A helical minibinder against the archaeal ribosomal protein eS24

The surface covered by the binder had two neighbouring parts: a loop with exposed leucines at the end of a strand, and a short, largely nonpolar helical stretch running on through a loop to a lysine. It belonged to the small ribosomal subunit protein eS24 from an unclassified Candidatus Bathyarchaeota archaeon. All structures were modelled, and the binding effects drawn from them are estimates that no experiment has checked.

Target sequence: MEVKKSSEKDNPLLKRKEVSFFIDHPSAGTPQLFEVRTALASMYGVSDDRVYVLNLTTLTGTNRTVGEAEVYDQAETTRVVLPKHIQLRNVQGRGRGGEKEAAKD

Starting binder sequence: QLSEEEYEEQVIDFYEIMKERYLESDKDDPEDMSNIYILMLMFYETTKNNPKFFKYFISFIKFIQ

Folding the sequences together gives this model.
């Protein structure tokens, strides 16, 4: 898939880039978050653990998905800055065993 | 690169992030509180030499009292 930037803003205080992007997928469904994360990481030449996708939205009546992501200067900063639910969505935390169904209680 | 207005805007955004992270944290979880402390240190180091911005650090201290 090819991810295209809509805009990009540097945030030197939080040591990240804030990116708006879109994906045209004329013959495929909405891309999975992990696929988008990897494509963005490749675009910026960084490891996946420095990239966090905040949201993905397929525009009604189109084959276009839009989203927002953050690309961090260092992976360690993400544990401090990012809300936990964003961290979990971008990592396969549910497959780790420590967080599965128990959180439902 | 950043104008003073843009820089102040990012200081305010950082301040709001600290408040949100604090509100979502489990105060009984040492890892959560360690991350809040690290955020506070980052913000302190960013703002300590400019009274205009350091007021946000003081405001955060009052917020978590």
């Amino acid at each position: 898939m090819e991810v295209k930037k809509s805009s990009e803003k540097d945030n030197p205080l939080l040591k990240r880039k804030e990116v708006s992007f879109f994906i045209d997928h004329p013959s495929a469904g909405t891309p999975q978050l992990f696929e988008v994360r990897t494509a963005l990481a490749s675009m910026y030449g960084v490891s996946d653990d420095r990239v966090y996708v905040l949201n993905l939205t397929t525009l009604t009546g189109t084959n276009r998905t839009v989203g927002e992501a953050e690309v961090y200067d260092q992976a360690e900063t993400t544990r401090v800055v990012l809300p936990k639910h964003i961290q979990l969505r971008n990592v396969q935390g549910r497959g780790r065993g420590g967080e599965k169904e128990a959180a439902k209680d | 690169q950043l104008s003073e207005e843009e820089y102040e805007e990012q200081v305010i955004d950082f301040y709001e992030i600290m408040k949100e992270r604090y509100l979502e944290s489990d105060k009984d979880d040492p890892e959560d509180m360690s991350n809040i402390y690290i955020l506070m240190l980052m913000f302190y180091e960013t703002t300590k030499n400019n009274p205009k911005f350091f007021k946000y650090f003081i405001s955060f201290i009052k917020f978590i009292q």

In the starting model, the binder's first helix laid Tyr7, Val11, Phe14 and Ile17 against target Leu13 and Leu14, while its Arg21 hydrogen-bonded to the backbone of target Arg79 and Val80. From the second helix, Ile38 and Leu39 covered target Val80, and Asp32 formed a salt bridge with target Lys84. Each variant carried mutations in the binder and was compared with the baseline, the best design up to that point.

Mutating glutamine 10 to tyrosine and isoleucine 17 to tryptophan produced a large predicted loss. Gln10 had hydrogen-bonded to the backbone of target Asp10 and lain against Asn11, while Ile17 had contacted target Leu14. The variant could not be placed reliably on the target. The rings may have been too bulky, although neither could be blamed alone.

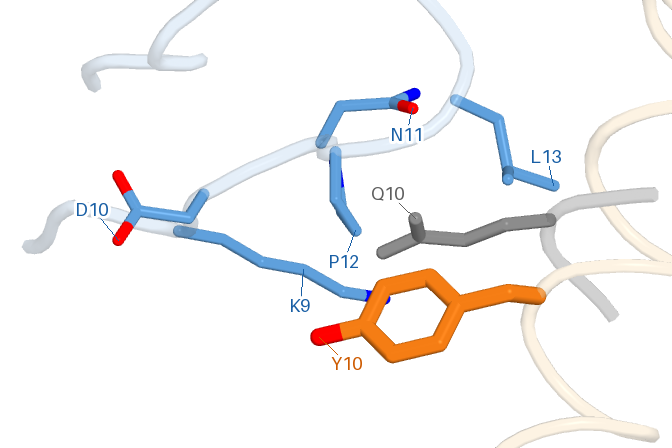
Glutamine 10 to tyrosine near target Asp10 and Asn11, with the old side chain in gray, the new in orange and target residues in blue. The close-ups each come from a single predicted structure, whose polar contacts are dashed; the description keeps to bonds found in a majority of the models.

With leucine 2 changed to valine and leucine 39 to alanine, computed binding fell steeply. Leu2, in the N-terminal loop, had rested on target Pro12, and Leu39 on target Val80 and Val81. No dependable binding arrangement emerged, perhaps because the shorter side chains left nonpolar surface uncovered.

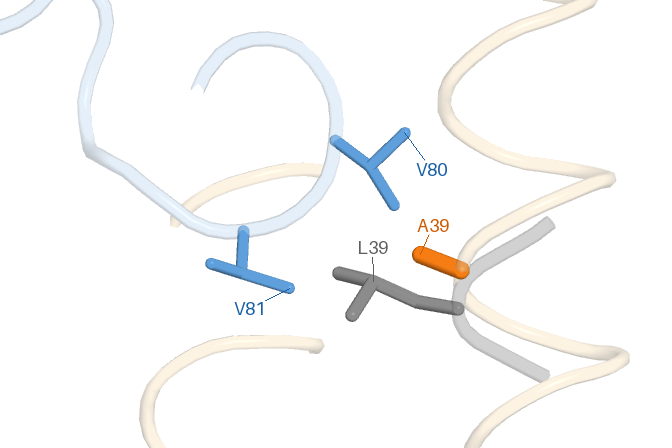
Leucine 39 to alanine, with target Val80 and Val81.

Valine 11 to tryptophan also sent computed binding far down. Valine had sat against target Leu13, which the much larger indole only grazed, suggesting that the ring could not settle into the same space.

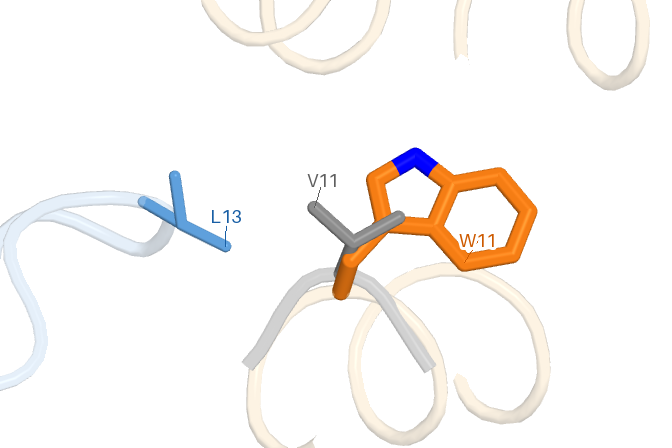
Valine 11 to tryptophan, with target Leu13.

A large predicted loss followed isoleucine 17 to arginine combined with methionine 42 to glutamate. Ile17 had met target Leu14, and Met42, in the second helix, had lightly brushed target Leu13, Thr77 and Val80. The modelled complex became uncertain, plausibly because charges are costly to bury against hydrocarbon.

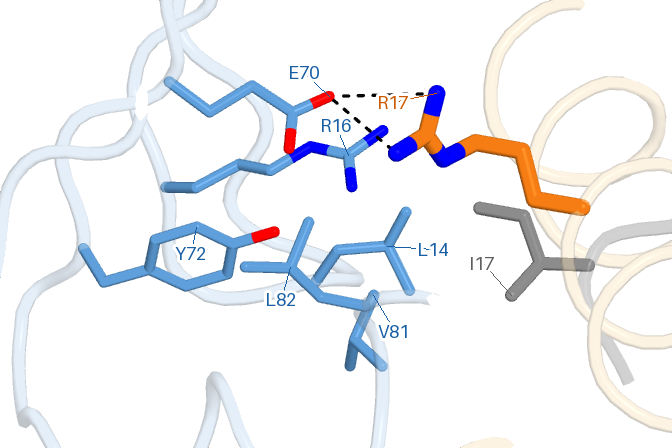
Isoleucine 17 to arginine, with target Leu14, Arg16, Val81 and Leu82.

Changing tyrosine 7 to asparagine lowered computed binding. The ring had lain on target Leu13, whereas the short, polar amide scarcely reached it and probably left the leucine more exposed.

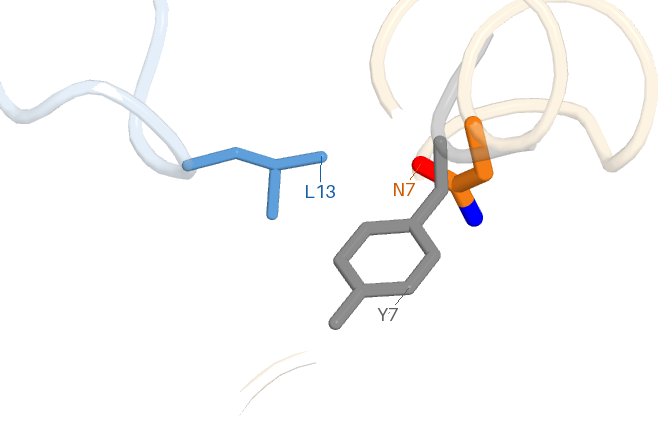
Tyrosine 7 to asparagine, with target Leu13.

Serine 25 to alanine with threonine 46 to valine gave a predicted gain, and both mutations entered the baseline. Position 25, in a loop, had no persistent target contact before or after. Position 46, in the second helix, touched target Leu13 in both forms. Valine has a methyl in place of threonine's hydroxyl, which may suit a leucine neighbour better, but the two mutations were not tested separately.

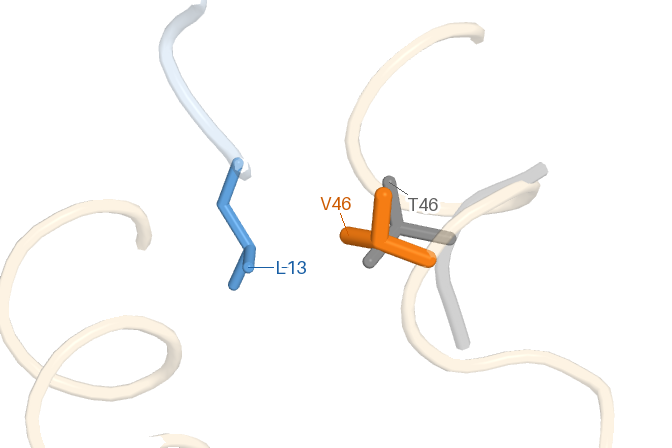
Threonine 46 to valine, with target Leu13.

Computed binding went down when isoleucine 38 became phenylalanine and leucine 39 became methionine. Both positions still met target Val80, but position 39 lost target Val81, and binder Ile17 came away from target Leu14. Staying hydrophobic was apparently insufficient when the shapes changed.

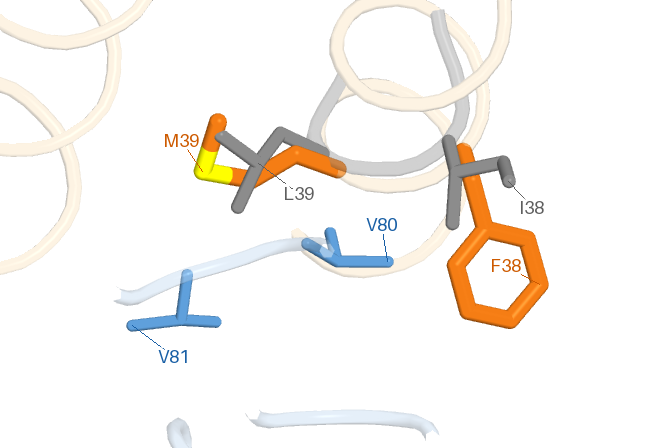
Leucine 39 to methionine and isoleucine 38 to phenylalanine, with target Val80 and Val81.

Leucine 2 to methionine with glutamate 24 to lysine left computed binding essentially unchanged, and neither was kept. Met2 retained target Pro12. Lys24 kept target Pro83 and reached His85, but gave up the glutamate's contacts with Lys84, including a backbone hydrogen bond. Binder Asp29 gained a salt bridge to target Lys84, while binder Gln10 and Val11 lost their contacts, so these shifts may have cancelled.

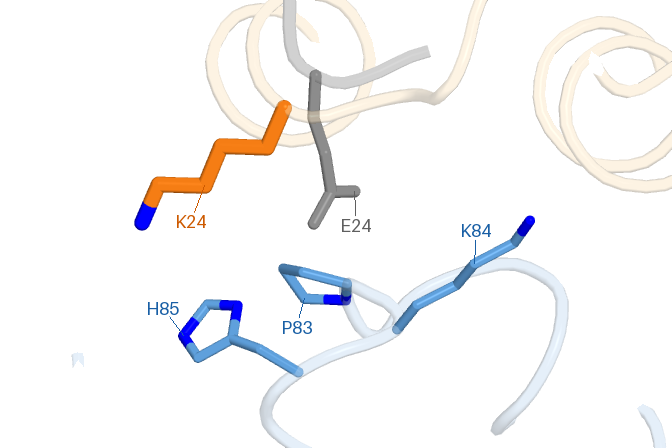
Glutamate 24 to lysine, with target Pro83, Lys84 and His85.

Asparagine 50 to serine made no appreciable difference to computed binding and was not retained. Neither residue at this loop position engaged the target consistently, although binder Ile17 picked up a contact with target Val81.

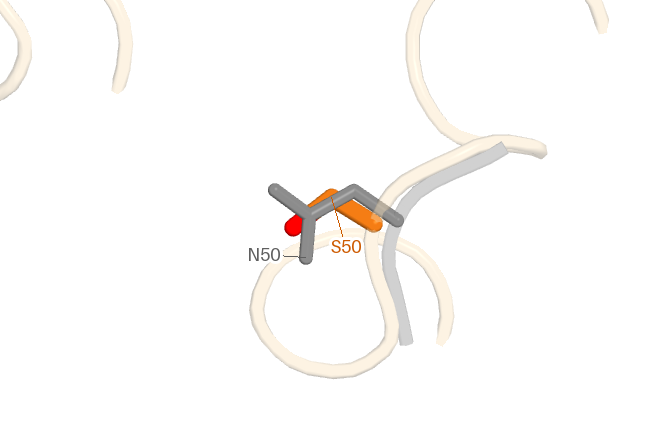
Asparagine 50 to serine, with no target residue close enough to be drawn.

Valine 11 to methionine brought a predicted loss. The contact with target Leu13 survived and binder Ile17 gained target Val81, so the contacts offered no explanation. Taken with the tryptophan result, this suggested a preference for a compact side chain.

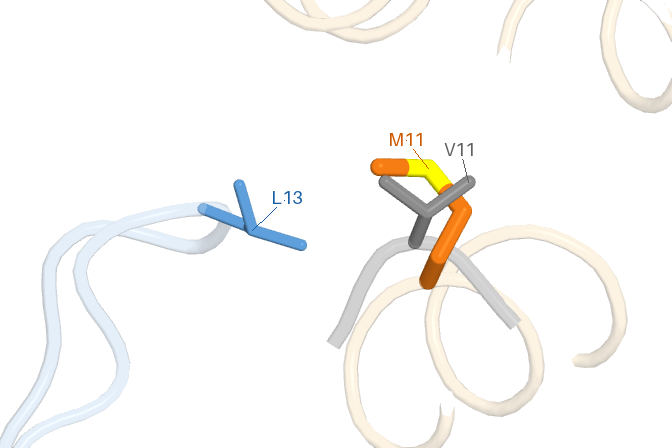
Valine 11 to methionine, with target Leu13.

Pairing phenylalanine 14 to isoleucine with methionine 42 to tryptophan reduced computed binding sharply. Ile14 still touched target Leu13 and Leu14, and Trp42 pressed on target Thr77 and Val81 where methionine had made only glancing contacts. Binder Ile17 and Glu20 gained target Val81 and Pro83 respectively, but binder Val11 lost target Leu13. The added contacts may have come at the cost of a poorer fit around the leucine loop.

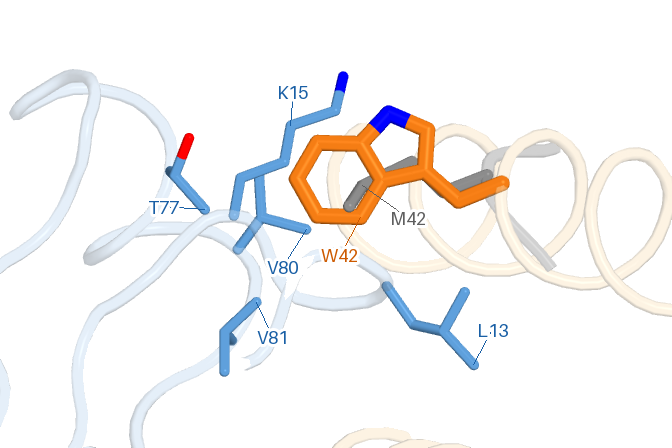
Methionine 42 to tryptophan, with target Leu13, Thr77, Val80 and Val81.

For tyrosine 7 to phenylalanine together with phenylalanine 14 to methionine, the prediction was a loss. Phe7 stayed on target Leu13, but Met14 touched only target Leu14, where the original ring had spanned both leucines. That narrower coverage was a possible cause, though the missing hydroxyl at position 7 could also have mattered.

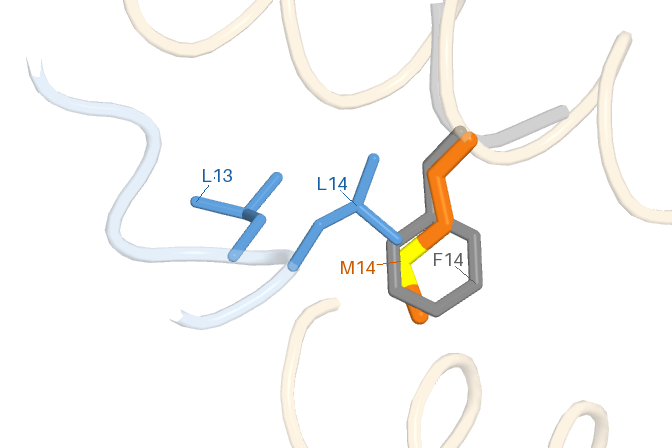
Phenylalanine 14 to methionine, with target Leu13 and Leu14.

Tyrosine 7 to tryptophan caused a large drop in computed binding. The new ring still lay on target Leu13, but binder Ile17, further along the helix, lost target Leu14. The extra bulk may have shifted how the helix sat.

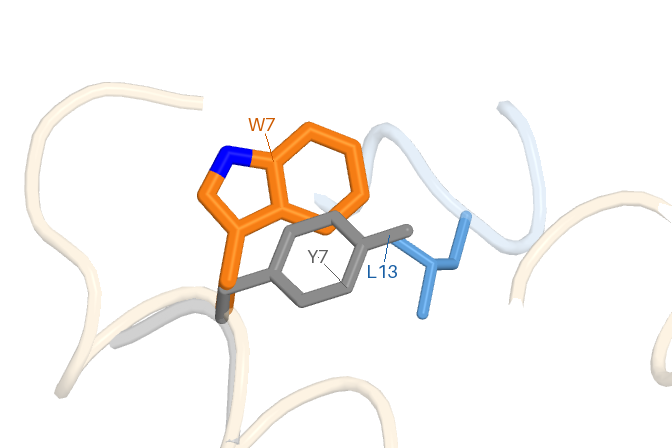
Tyrosine 7 to tryptophan, with target Leu13.

The variant carrying phenylalanine 14 to valine and arginine 21 to phenylalanine showed a large predicted loss. It removed both the ring over the target's leucines and the baseline's hydrogen bonds from Arg21 to the backbone of target Arg79, Val80 and Leu82. No trustworthy pose resulted, and either change could have been responsible.

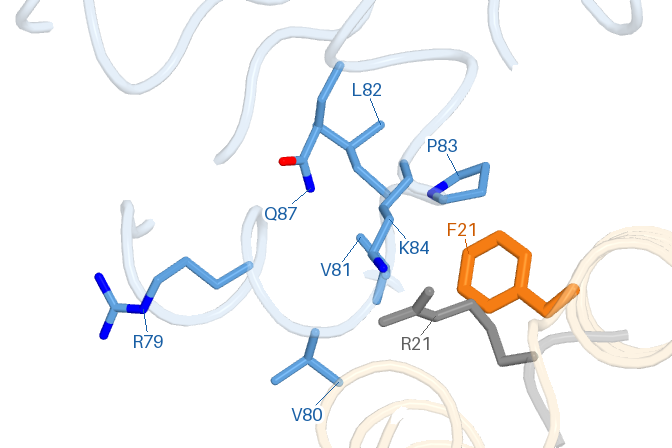
Arginine 21 to phenylalanine, with target Arg79, Val80, Val81 and Leu82.

On its own, arginine 21 to leucine cut computed binding heavily. Leucine touched target Val81 and Pro83 but could not replace the hydrogen bonds. Binder Ile17 also lost target Leu14, and binder Asp13 came near the like-charged target Glu18. Backbone carbonyls at the end of a helix commonly favor a positively charged donor, which may be what this site lacked.

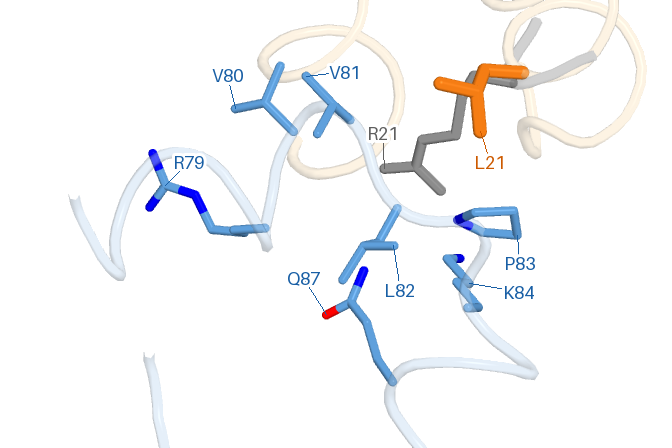
Arginine 21 to leucine, with target Arg79, Val80, Val81, Leu82 and Pro83.

Computed binding dropped steeply with phenylalanine 14 to arginine. A charged group replaced the ring that had covered target Leu13 and Leu14, and the model no longer placed the binder with confidence. This single mutation supported the need for a nonpolar side chain there.

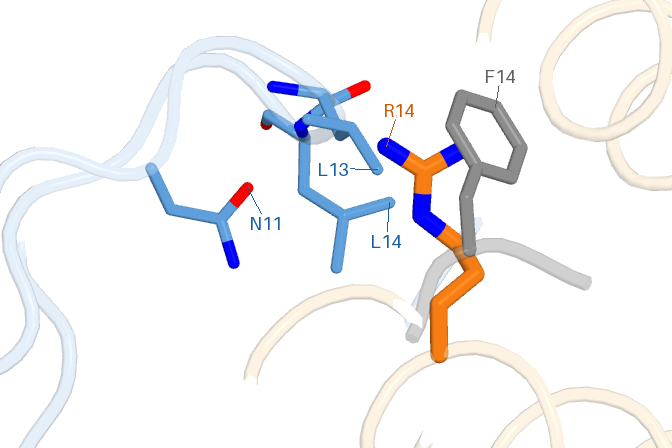
Phenylalanine 14 to arginine, with target Asn11, Leu13 and Leu14.

Arginine 21 to lysine raised computed binding and joined Ala25 and Val46 in the baseline. Of the arginine's backbone hydrogen bonds, lysine kept only the one to target Leu82. It lay against that residue and, newly, target Val81, which binder Ile17 now reached too. The slimmer side chain may have allowed closer nonpolar packing while preserving a charged donor.

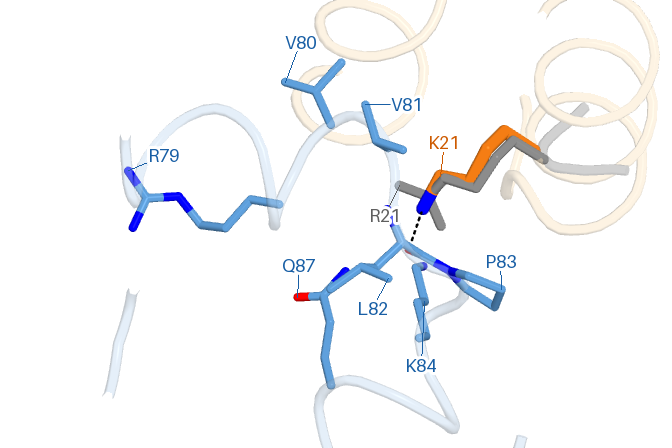
Arginine 21 to lysine, with target Arg79, Val80, Val81 and Leu82.

Shortening lysine 21 to alanine led to a large predicted loss. The contacts with target Val81 and Leu82 disappeared, hydrogen bond included, and binder Glu24 lost target Pro83. Alanine presumably offered neither the reach nor the donor required.

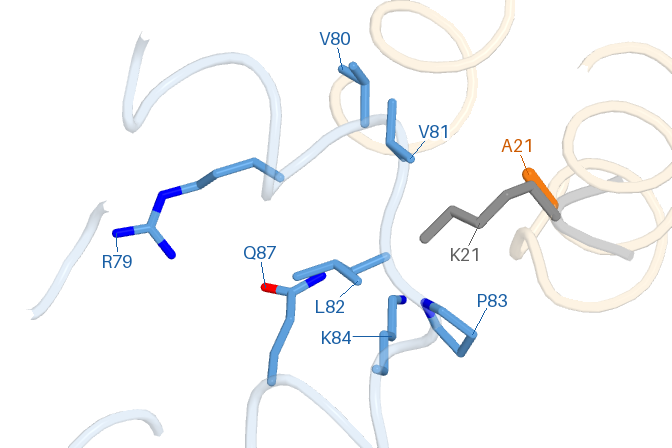
Lysine 21 to alanine, with target Val81, Leu82 and Pro83.

The best design overall therefore combined arginine 21 to lysine, serine 25 to alanine and threonine 46 to valine. Its computed binding was far above that of the starting design, and its interface was modelled with confidence.

Final binder sequence: QLSEEEYEEQVIDFYEIMKEKYLEADKDDPEDMSNIYILMLMFYEVTKNNPKFFKYFISFIKFIQ

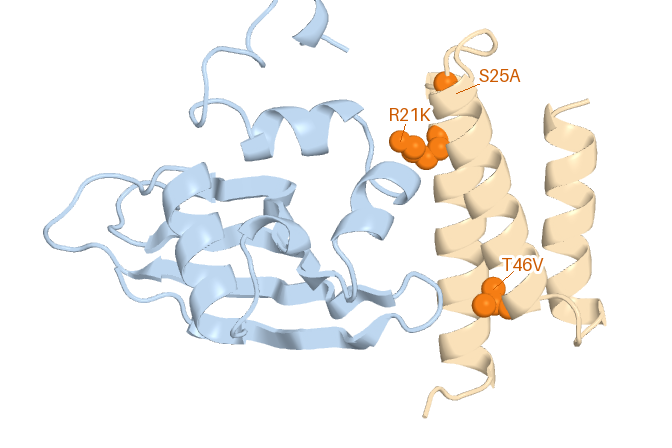
The whole final complex, with the target in pale blue, the binder in pale orange and side chains that differ from the start as orange spheres.

The predictions favored a closely fitted nonpolar cover for target Leu13 and Leu14: tyrosine at binder position 7, compact valine at 11, phenylalanine spanning both leucines at 14 and, on paired evidence only, isoleucine at 17 and valine at 46. Binder Ile38 and Leu39 supplied a similar cover for target Val80. At position 21 they favored a long, positively charged donor to the backbone of target Leu82, with lysine ahead of arginine. Binder Gln10, Glu24 and Asp32 provided polar contacts to target Asp10 and Lys84, though their individual worth was not established. The changes to avoid, by these estimates, were enlarging positions 7 or 11, putting a short polar residue at 7, introducing charge against the leucines, and making position 21 nonpolar.